Scientist: How does a nanobody grip a patch of strands and loops where acidic groups, costly to strip of water, lie among aromatic and small polar side chains? The target is a cupin domain-containing protein from Microbacteriaceae, annotated as (S)-ureidoglycine aminohydrolase.

Target sequence: MVDSSTNALQPGGMIDALALSLDLAPADNVVAGTPHTGFYELMDTDGRSVGIWELGVGTVTDTEIDEVFVVISGSATVEFDDSDETLSLRPGSVGRLGAGMRTRWTVTETLRKIYIT

Starting nanobody: EVKLVESGGGLVQPGGSLRLSCAASGSISILSVMGWYRQTPGKQRDLVADITSSGATYYGDSVKGRFTISRDNTKNTVYLQMNSLKPEDTAVYYCYGRYHHQPEYWGQGTQVTVSS

Co-folded model of the target and the binder:
């Protein structure tokens, strides 16, 4: 069972991000479906946060912050209000989000990502 | 532990103005996003406006042009200036804050009532 302390990911340690159970709640800003979502912070040191985020099948909107992410399971598309760009996410996708971007996430298979902010 | 304390709600006539404030305490780091949701009975909470620590803003369509969100990072406080208020703006307004993708901290809610 994973320790719930603020430093679950210690130097020399590891976490199985695919196997970890997250506490999920109904998502906010839902456009479609009834997705549940949650996160688990692995490390928060010197203004850097690393964690795991999950979003269930459905569509939500969000105001983004500066972030790099790596998708580890699931599938989704991300649309941006200020761009014609659409990201098609699958395991292995590495993406970058900027502070203030408005996004629409449409999840087709429950999506899990590692985020670094 | 981050705590959000709201103020500024109340009763106002149509066309009037109110200013909501929400101060965050107990945080060493400036919250990445602060903002406001509102909820009317029997309805889902709606995002009214939010603002990043760098000053980027978002407004829901029904309030754009009438409401202005701002923040003072030195006071860890977010403000919502609500002008040209309409009866449909009547709701409980919840301050929220977060470091990540979705709201993590909520205020107690403050009632705004727009009625003659």
């Amino acid at each position: 069972m994973v320790d719930s302390s603020t430093n679950a990911l210690q130097p020399g340690g590891m976490i199985d991000a695919l196997a970890l159970s997250l506490d999920l709640a109904p998502a906010d800003n839902v456009v479609a479906g009834t997705p549940h979502t949650g996160f688990y912070e692995l490390m928060d040191t010197d203004g850097r946060s690393v964690g795991i985020w999950e979003l269930g099948v459905g569509t939500v909107t969000d105001t983004e912050i500066d972030e790099v992410f790596v998708v580890i399971s699931g599938s989704a598309t991300v649309e941006f209000d200020d761009s014609d760009e659409t990201l098609s996410l699958r395991p292995g996708s590495v993406g970058r989000l900027g502070a203030g971007m408005r996004t629409r996430w449409t999840v087709t298979e429950t999506l899990r990502k590692i985020y670094i902010t | 532990e981050v705590k959000l304390v709201e103020s500024g709600g109340g009763l106002v006539q149509p066309g009037g103005s109110l200013r909501l404030s929400c101060a965050a305490s107990g945080s060493i780091s400036i919250l990445s996003v602060m903002g406001w949701y509102r909820q009317t009975p029997g309805k889902q909470r709606d995002l009214v406006a939010d603002i990043t620590s760098s000053g980027a803003t978002y407004y829901g369509d029904s309030v754009k042009g009438r409401f202005t969100i701002s923040r003072d990072n030195t006071k860890n406080t977010v403000y919502l200036q609500m002008n040209s208020l309409k009866p449909e703006d009547t709701a409980v307004y919840y301050c929220y804050g977060r470091y990540h993708h979705q709201p993590e901290y909520w205020g107690q809610g403050t009632q705004v009532t727009v009625s003659s």

Colleague: Every structure and change in binding here is computed, not measured. Numbering runs sequentially along each chain, without an antibody scheme. The starting nanobody is our first running best, and its position on the target is uncertain.

Scientist: Would it bind better or worse after D to S at position 50, in CDR2?

Colleague: Worse, by prediction. Serine removes a negative charge and shortens the side chain, but neither version docks reliably, so no contact explains the loss.

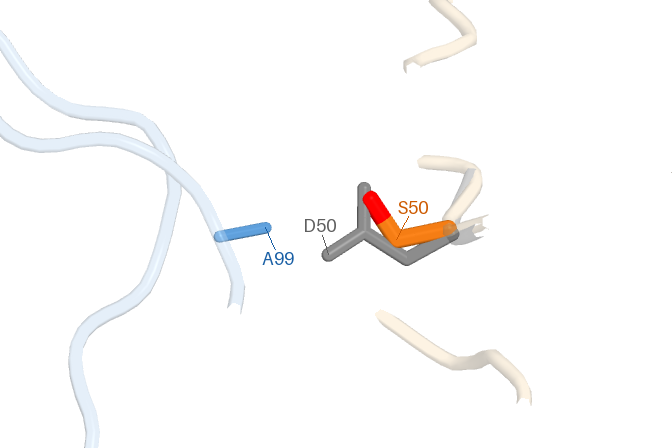
D to S at position 50 near target A99, with the old side chain gray, the new one orange and target residues blue. The close-ups each come from a single predicted structure, whose polar contacts are dashed; only those that persist from model to model count as bonds in the text.

Scientist: Does it bind better with D to E at position 50 and T to L at position 52?

Colleague: No, it is predicted to bind worse. The acid lengthens and CDR2 loses a hydroxyl. Placement stays uncertain, and neither mutation can be blamed alone.

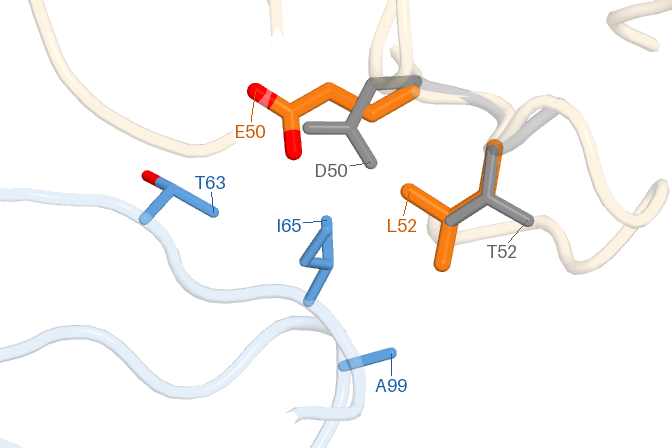
D to E at position 50 and T to L at position 52, with target T63, I65 and A99.

Scientist: Is it a worse binder after D to L at position 50 and R to Y at position 98, in CDR3?

Colleague: Yes, the prediction is worse. Two charges give way to more hydrophobic side chains, and no dependable interface emerges.

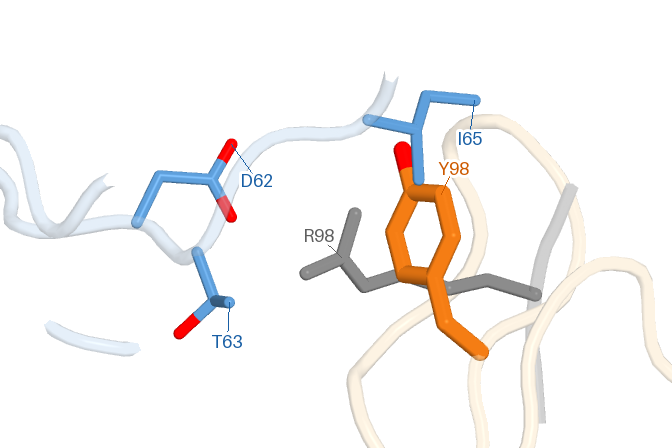
R to Y at position 98, with target D62, T63 and I65.

Scientist: Better or worse after Y to E at position 58, in CDR2?

Colleague: Worse, as modelled. An acid replaces an aromatic ring. An acidic target might repel it, but without a settled pose that is a guess.

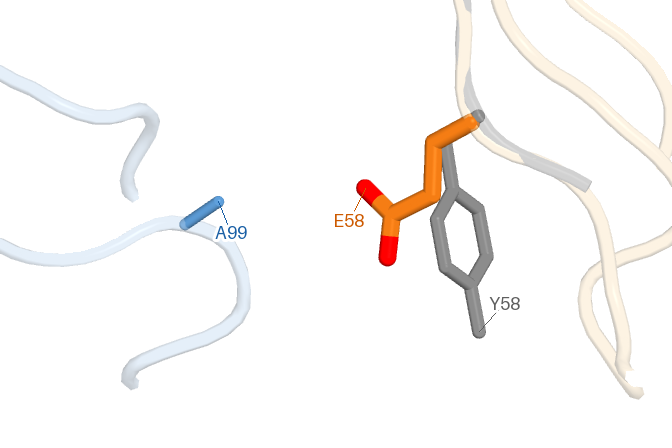
Y to E at position 58, with target A99.

Scientist: Does Y to D at position 58 improve binding?

Colleague: No, weaker binding is expected. The shorter acid carries the same charge and also leaves the docking unresolved.

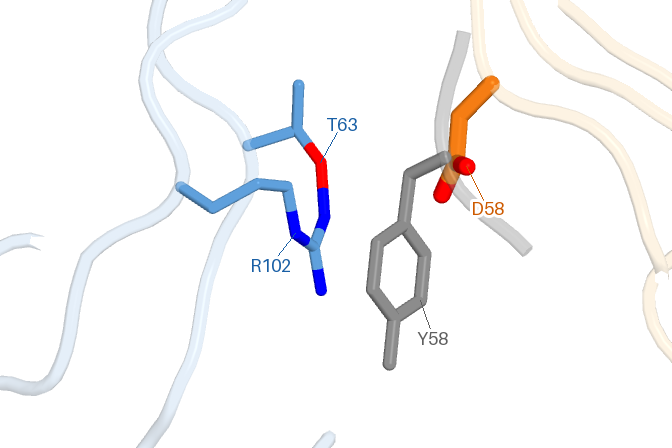
Y to D at position 58, with target T63 and R102.

Scientist: Is binding worse after V to P at position 33, in CDR1, with R to Y at position 98?

Colleague: Yes, it computes as worse. Proline constrains the backbone and tyrosine removes a positive charge, but there are no trustworthy contacts to show which matters.

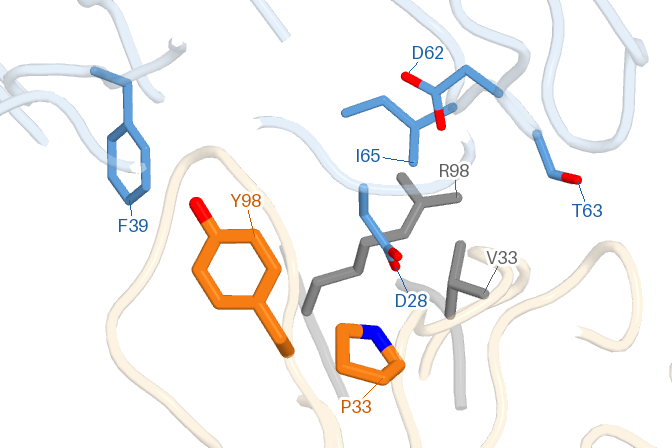
V to P at position 33 and R to Y at position 98, with target D28, F39, D62, T63 and I65.

Scientist: Which way does it go after S to F at position 32 and Y to I at position 58?

Colleague: The prediction is worse. CDR1 gains a bulky ring and CDR2 trades one for a branched hydrocarbon, yet the binder finds no definite seat.

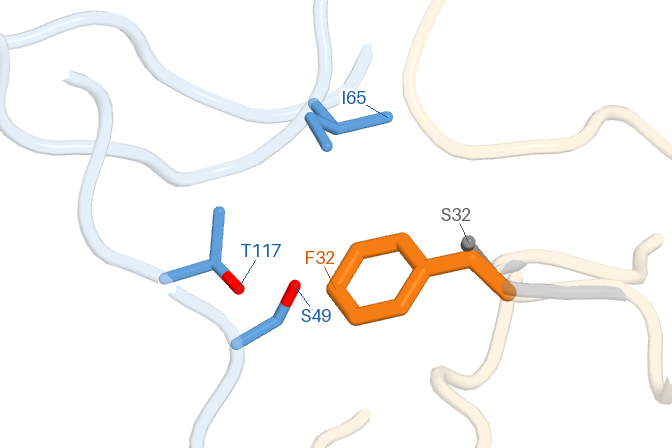
S to F at position 32, with target S49, I65 and T117.

Scientist: Does it bind better with T to Y at position 52?

Colleague: No, worse in the modelling. Tyrosine keeps a hydroxyl on a much larger frame. The geometry is too uncertain to say whether it crowds anything.

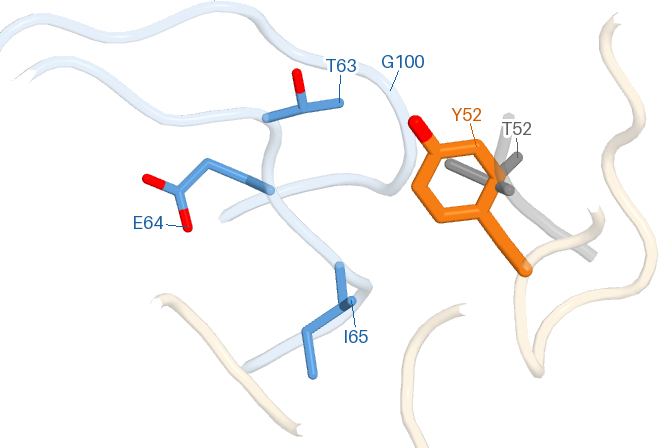
T to Y at position 52, with target T63, E64, I65 and G100.

Scientist: Is it a worse binder after R to M at position 98 and Y to M at position 99?

Colleague: Yes, it is expected to be. Flexible, nonpolar chains replace a charge and a ring in CDR3, again without a convincing pose.

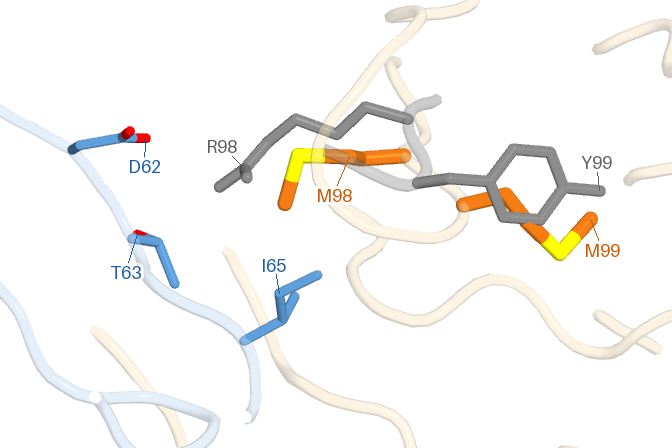
R to M at position 98 and Y to M at position 99, with target D62, T63 and I65.

Scientist: Would Y to M at position 58 make it better or worse?

Colleague: Worse, by prediction. Methionine is neutral, so added negative charge cannot explain every loss at this position. The structures offer no firmer reason.

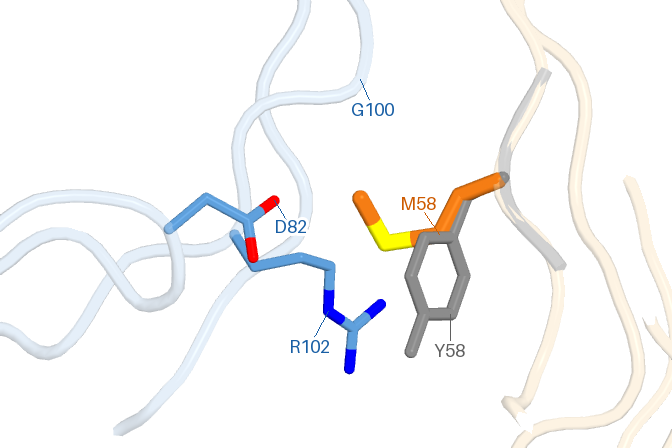
Y to M at position 58, with target D82, G100 and R102.

Scientist: Does binding improve with R to G at position 98 and Y to T at position 99?

Colleague: No, predicted binding falls. Both side chains shrink, and glycine may loosen CDR3. Placement remains unclear, and the starting nanobody is still the running best.

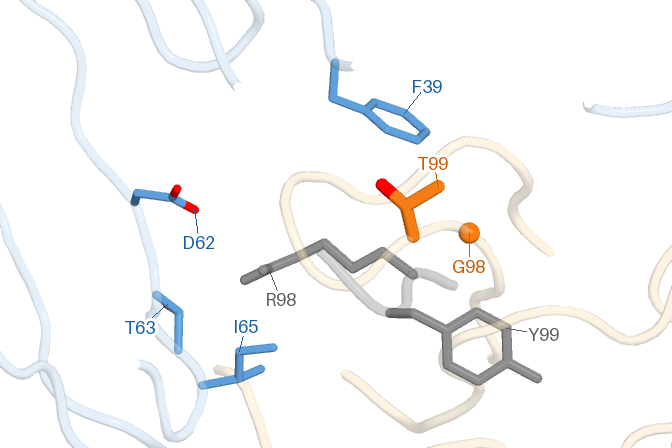
R to G at position 98 and Y to T at position 99, with target F39, D62, T63 and I65.

Scientist: Is it a worse binder after P to V at position 103, in CDR3?

Colleague: No, it is predicted to bind better, and becomes the running best. Proline had no reliable placement, while valine just grazes target D28. That seems too little to explain the gain, so perhaps releasing proline's backbone constraint lets the loop settle.

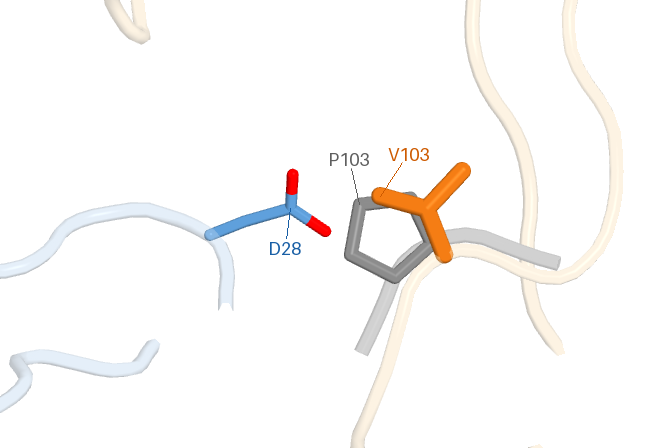
P to V at position 103, with target D28.

Scientist: On that background, better or worse after Y to N at position 58?

Colleague: Better, as computed, and it carries forward. The tyrosine lay against target R102. Asparagine keeps that contact and adds a hydrogen bond to the backbone of target G100. The pose shifts too: binder V33, L47 and T52 now meet target T63, R102 and A99, respectively. Binder H100 loses its contacts with target S49 and Y115, and binder H101 its hydrogen bond to target K113.

A small, neutral amide may suit that backbone. But the earlier mutants at position 58 still had P103, so they are not a direct comparison.

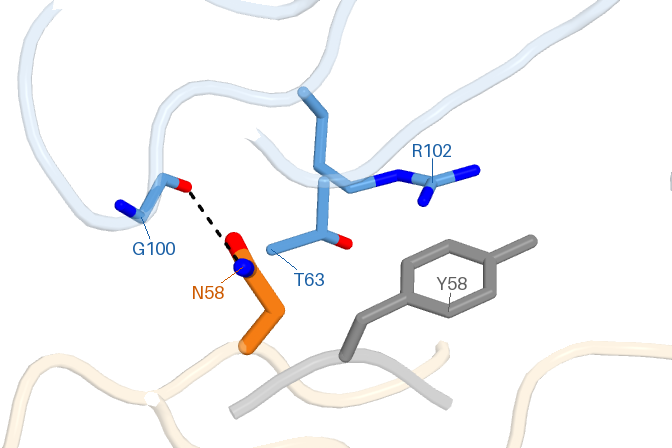
Y to N at position 58, with target T63, G100 and R102.

Scientist: Does it bind better with E to F at position 104, in CDR3?

Colleague: Yes, the prediction is better, making this the running best. The glutamate sat close to two like charges, target D28 and D62. Phenylalanine still rests against D28, presumably without the repulsion. Binder W106 gains a hydrogen bond to D28, and binder H100 and V103 take over from Q102 against target F39. Binder H100 stops leaning on target S49, and binder H101 loses a hydrogen bond to target E67.

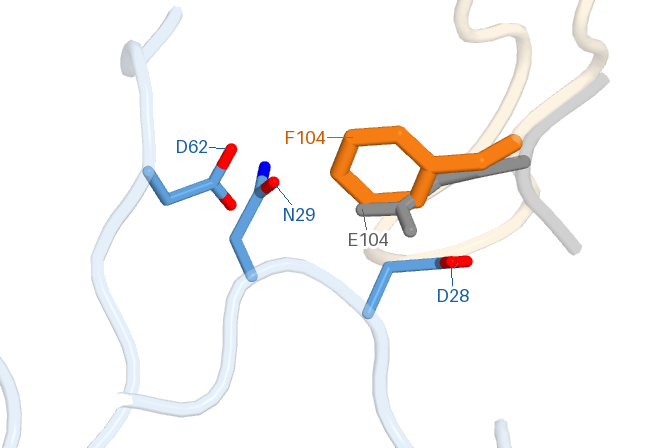
E to F at position 104, with target D28, N29 and D62.

Scientist: Is it a worse binder after Y to D at position 99 and Q to G at position 102?

Colleague: No, modelled binding improves, and both carry forward. Position 99 has no persistent target contact either way. The glutamine touched target T37 and W53 and hydrogen-bonded to D62, all of which glycine gives up. However, binder H101 leaves target W53, settles against F39 and E41, and hydrogen-bonds to Y115. Binder H100 comes off target F39, and binder A56 eases away from target A99.

A rearranged CDR3 may repay the lost contacts, though neither mutation can take the credit alone.

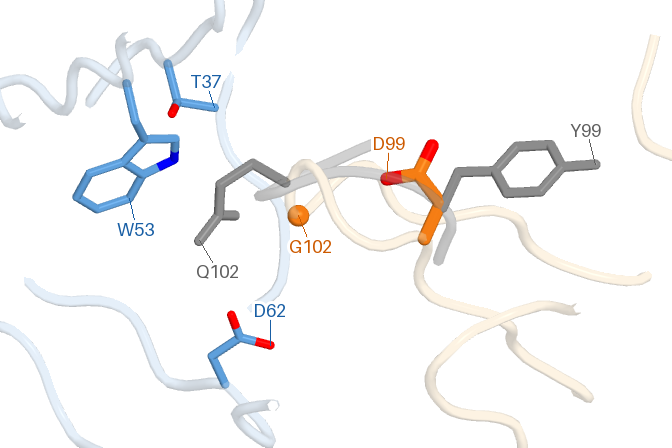
Y to D at position 99 and Q to G at position 102, with target T37, W53 and D62.

Scientist: Better or worse after A to H at position 56, in CDR2, and F to K at position 104?

Colleague: Far worse, by prediction. The alanine only brushed target A99 and G100, while the phenylalanine lay against D28 and D62. The mutant docks differently, with histidine touching and hydrogen-bonding to target D23, and lysine forming salt bridges to E41 and D44. Those attractive pairs apparently cannot replace the previous interface. Either mutation could be responsible.

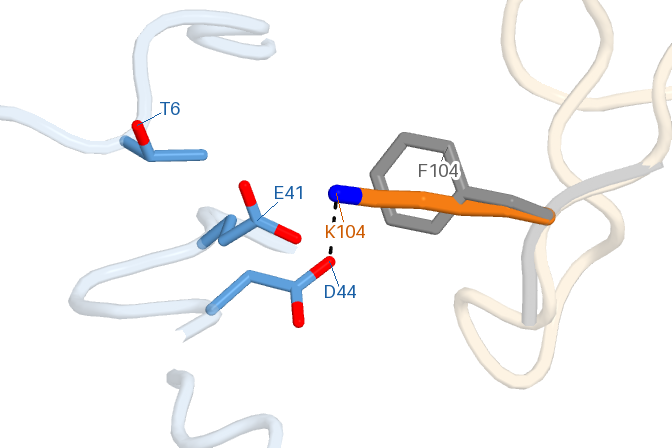
F to K at position 104, with target T6, E41 and D44.

Scientist: Does the running best bind better with F to P at position 104?

Colleague: No, it is expected to bind far worse. The ring's contacts with target D28 and D62 go, and the pose becomes unreliable. Proline offers less surface and restricts the backbone, and either could matter.

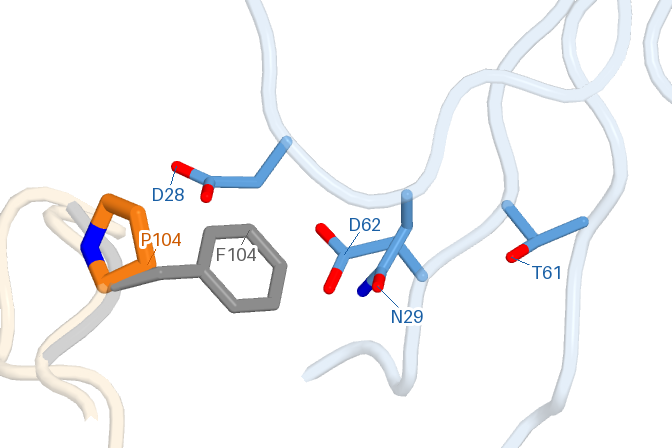
F to P at position 104, with target D28, N29, T61 and D62.

Scientist: Is it a worse binder after F to L at position 104?

Colleague: Yes, far worse as computed. Leucine is hydrophobic and lacks proline's constraint, yet it too cannot hold a definite pose against target D28 and D62. Removing the negative charge therefore seems insufficient. The broad ring probably matters, perhaps because its slightly positive edge tolerates carboxylates.

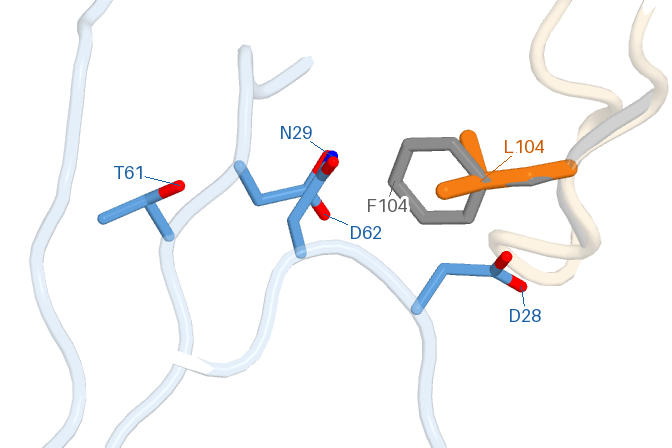
F to L at position 104, with target D28, N29, T61 and D62.

Scientist: Would it bind better or worse after R to N at position 98?

Colleague: Far worse, the prediction says. Arginine forms salt bridges with target D62 and E64 and a hydrogen bond to the backbone of T63. Asparagine has neither the charge nor the reach, and the binder loses its settled position. With only one mutation involved, this suggests R98 is an anchor.

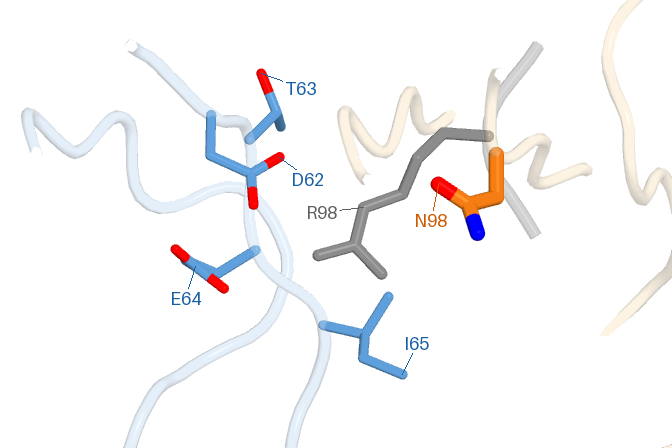
R to N at position 98, with target D62, T63, E64 and I65.

Scientist: Which design is best overall?

Colleague: The one carrying N58, D99, G102, V103 and F104. It is predicted to bind far better than the start, with a confidently modelled interface.

Final nanobody: EVKLVESGGGLVQPGGSLRLSCAASGSISILSVMGWYRQTPGKQRDLVADITSSGATNYGDSVKGRFTISRDNTKNTVYLQMNSLKPEDTAVYYCYGRDHHGVFYWGQGTQVTVSS

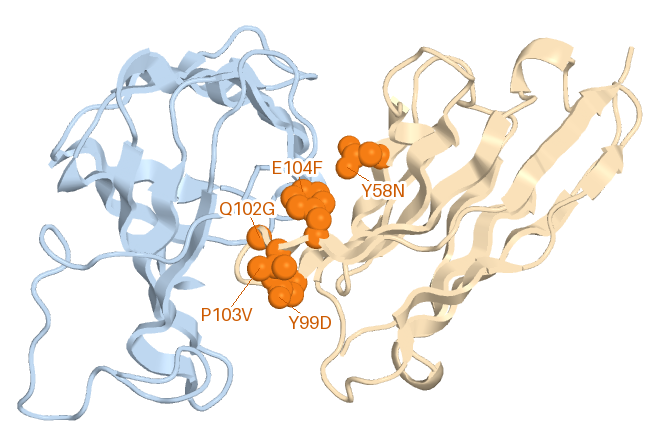
The final complex, with the target pale blue, the binder pale orange and side chains that differ from the start as orange spheres.

Scientist: So what does this target want from a binder?

Colleague: The predictions favor a long, positive side chain at binder position 98, reaching target D62 and E64, and an aromatic ring at 104, against D28 and D62. They favor a small amide at 58 for the backbone of target G100, and valine over proline at 103, beside target F39. D99 and G102 are supported only as a pair.

Around these, binder H101 hydrogen-bonds to target E41 and Y115, H100 to target S49, and D50 to target T63. Binder V33 and T52 add compact contacts with target T63 and A99. The framework takes part too, with Y37 and W106 hydrogen-bonding to target N29 and D28, and L47 resting on target R102.

The predictions argue against an acid, leucine or proline at 104, and against shortening and neutralizing R98. Replacing D50 or enlarging T52 also looks unpromising, though that evidence comes from uncertain poses. New salt bridges are worth pursuing only if the rest of the interface stays in place.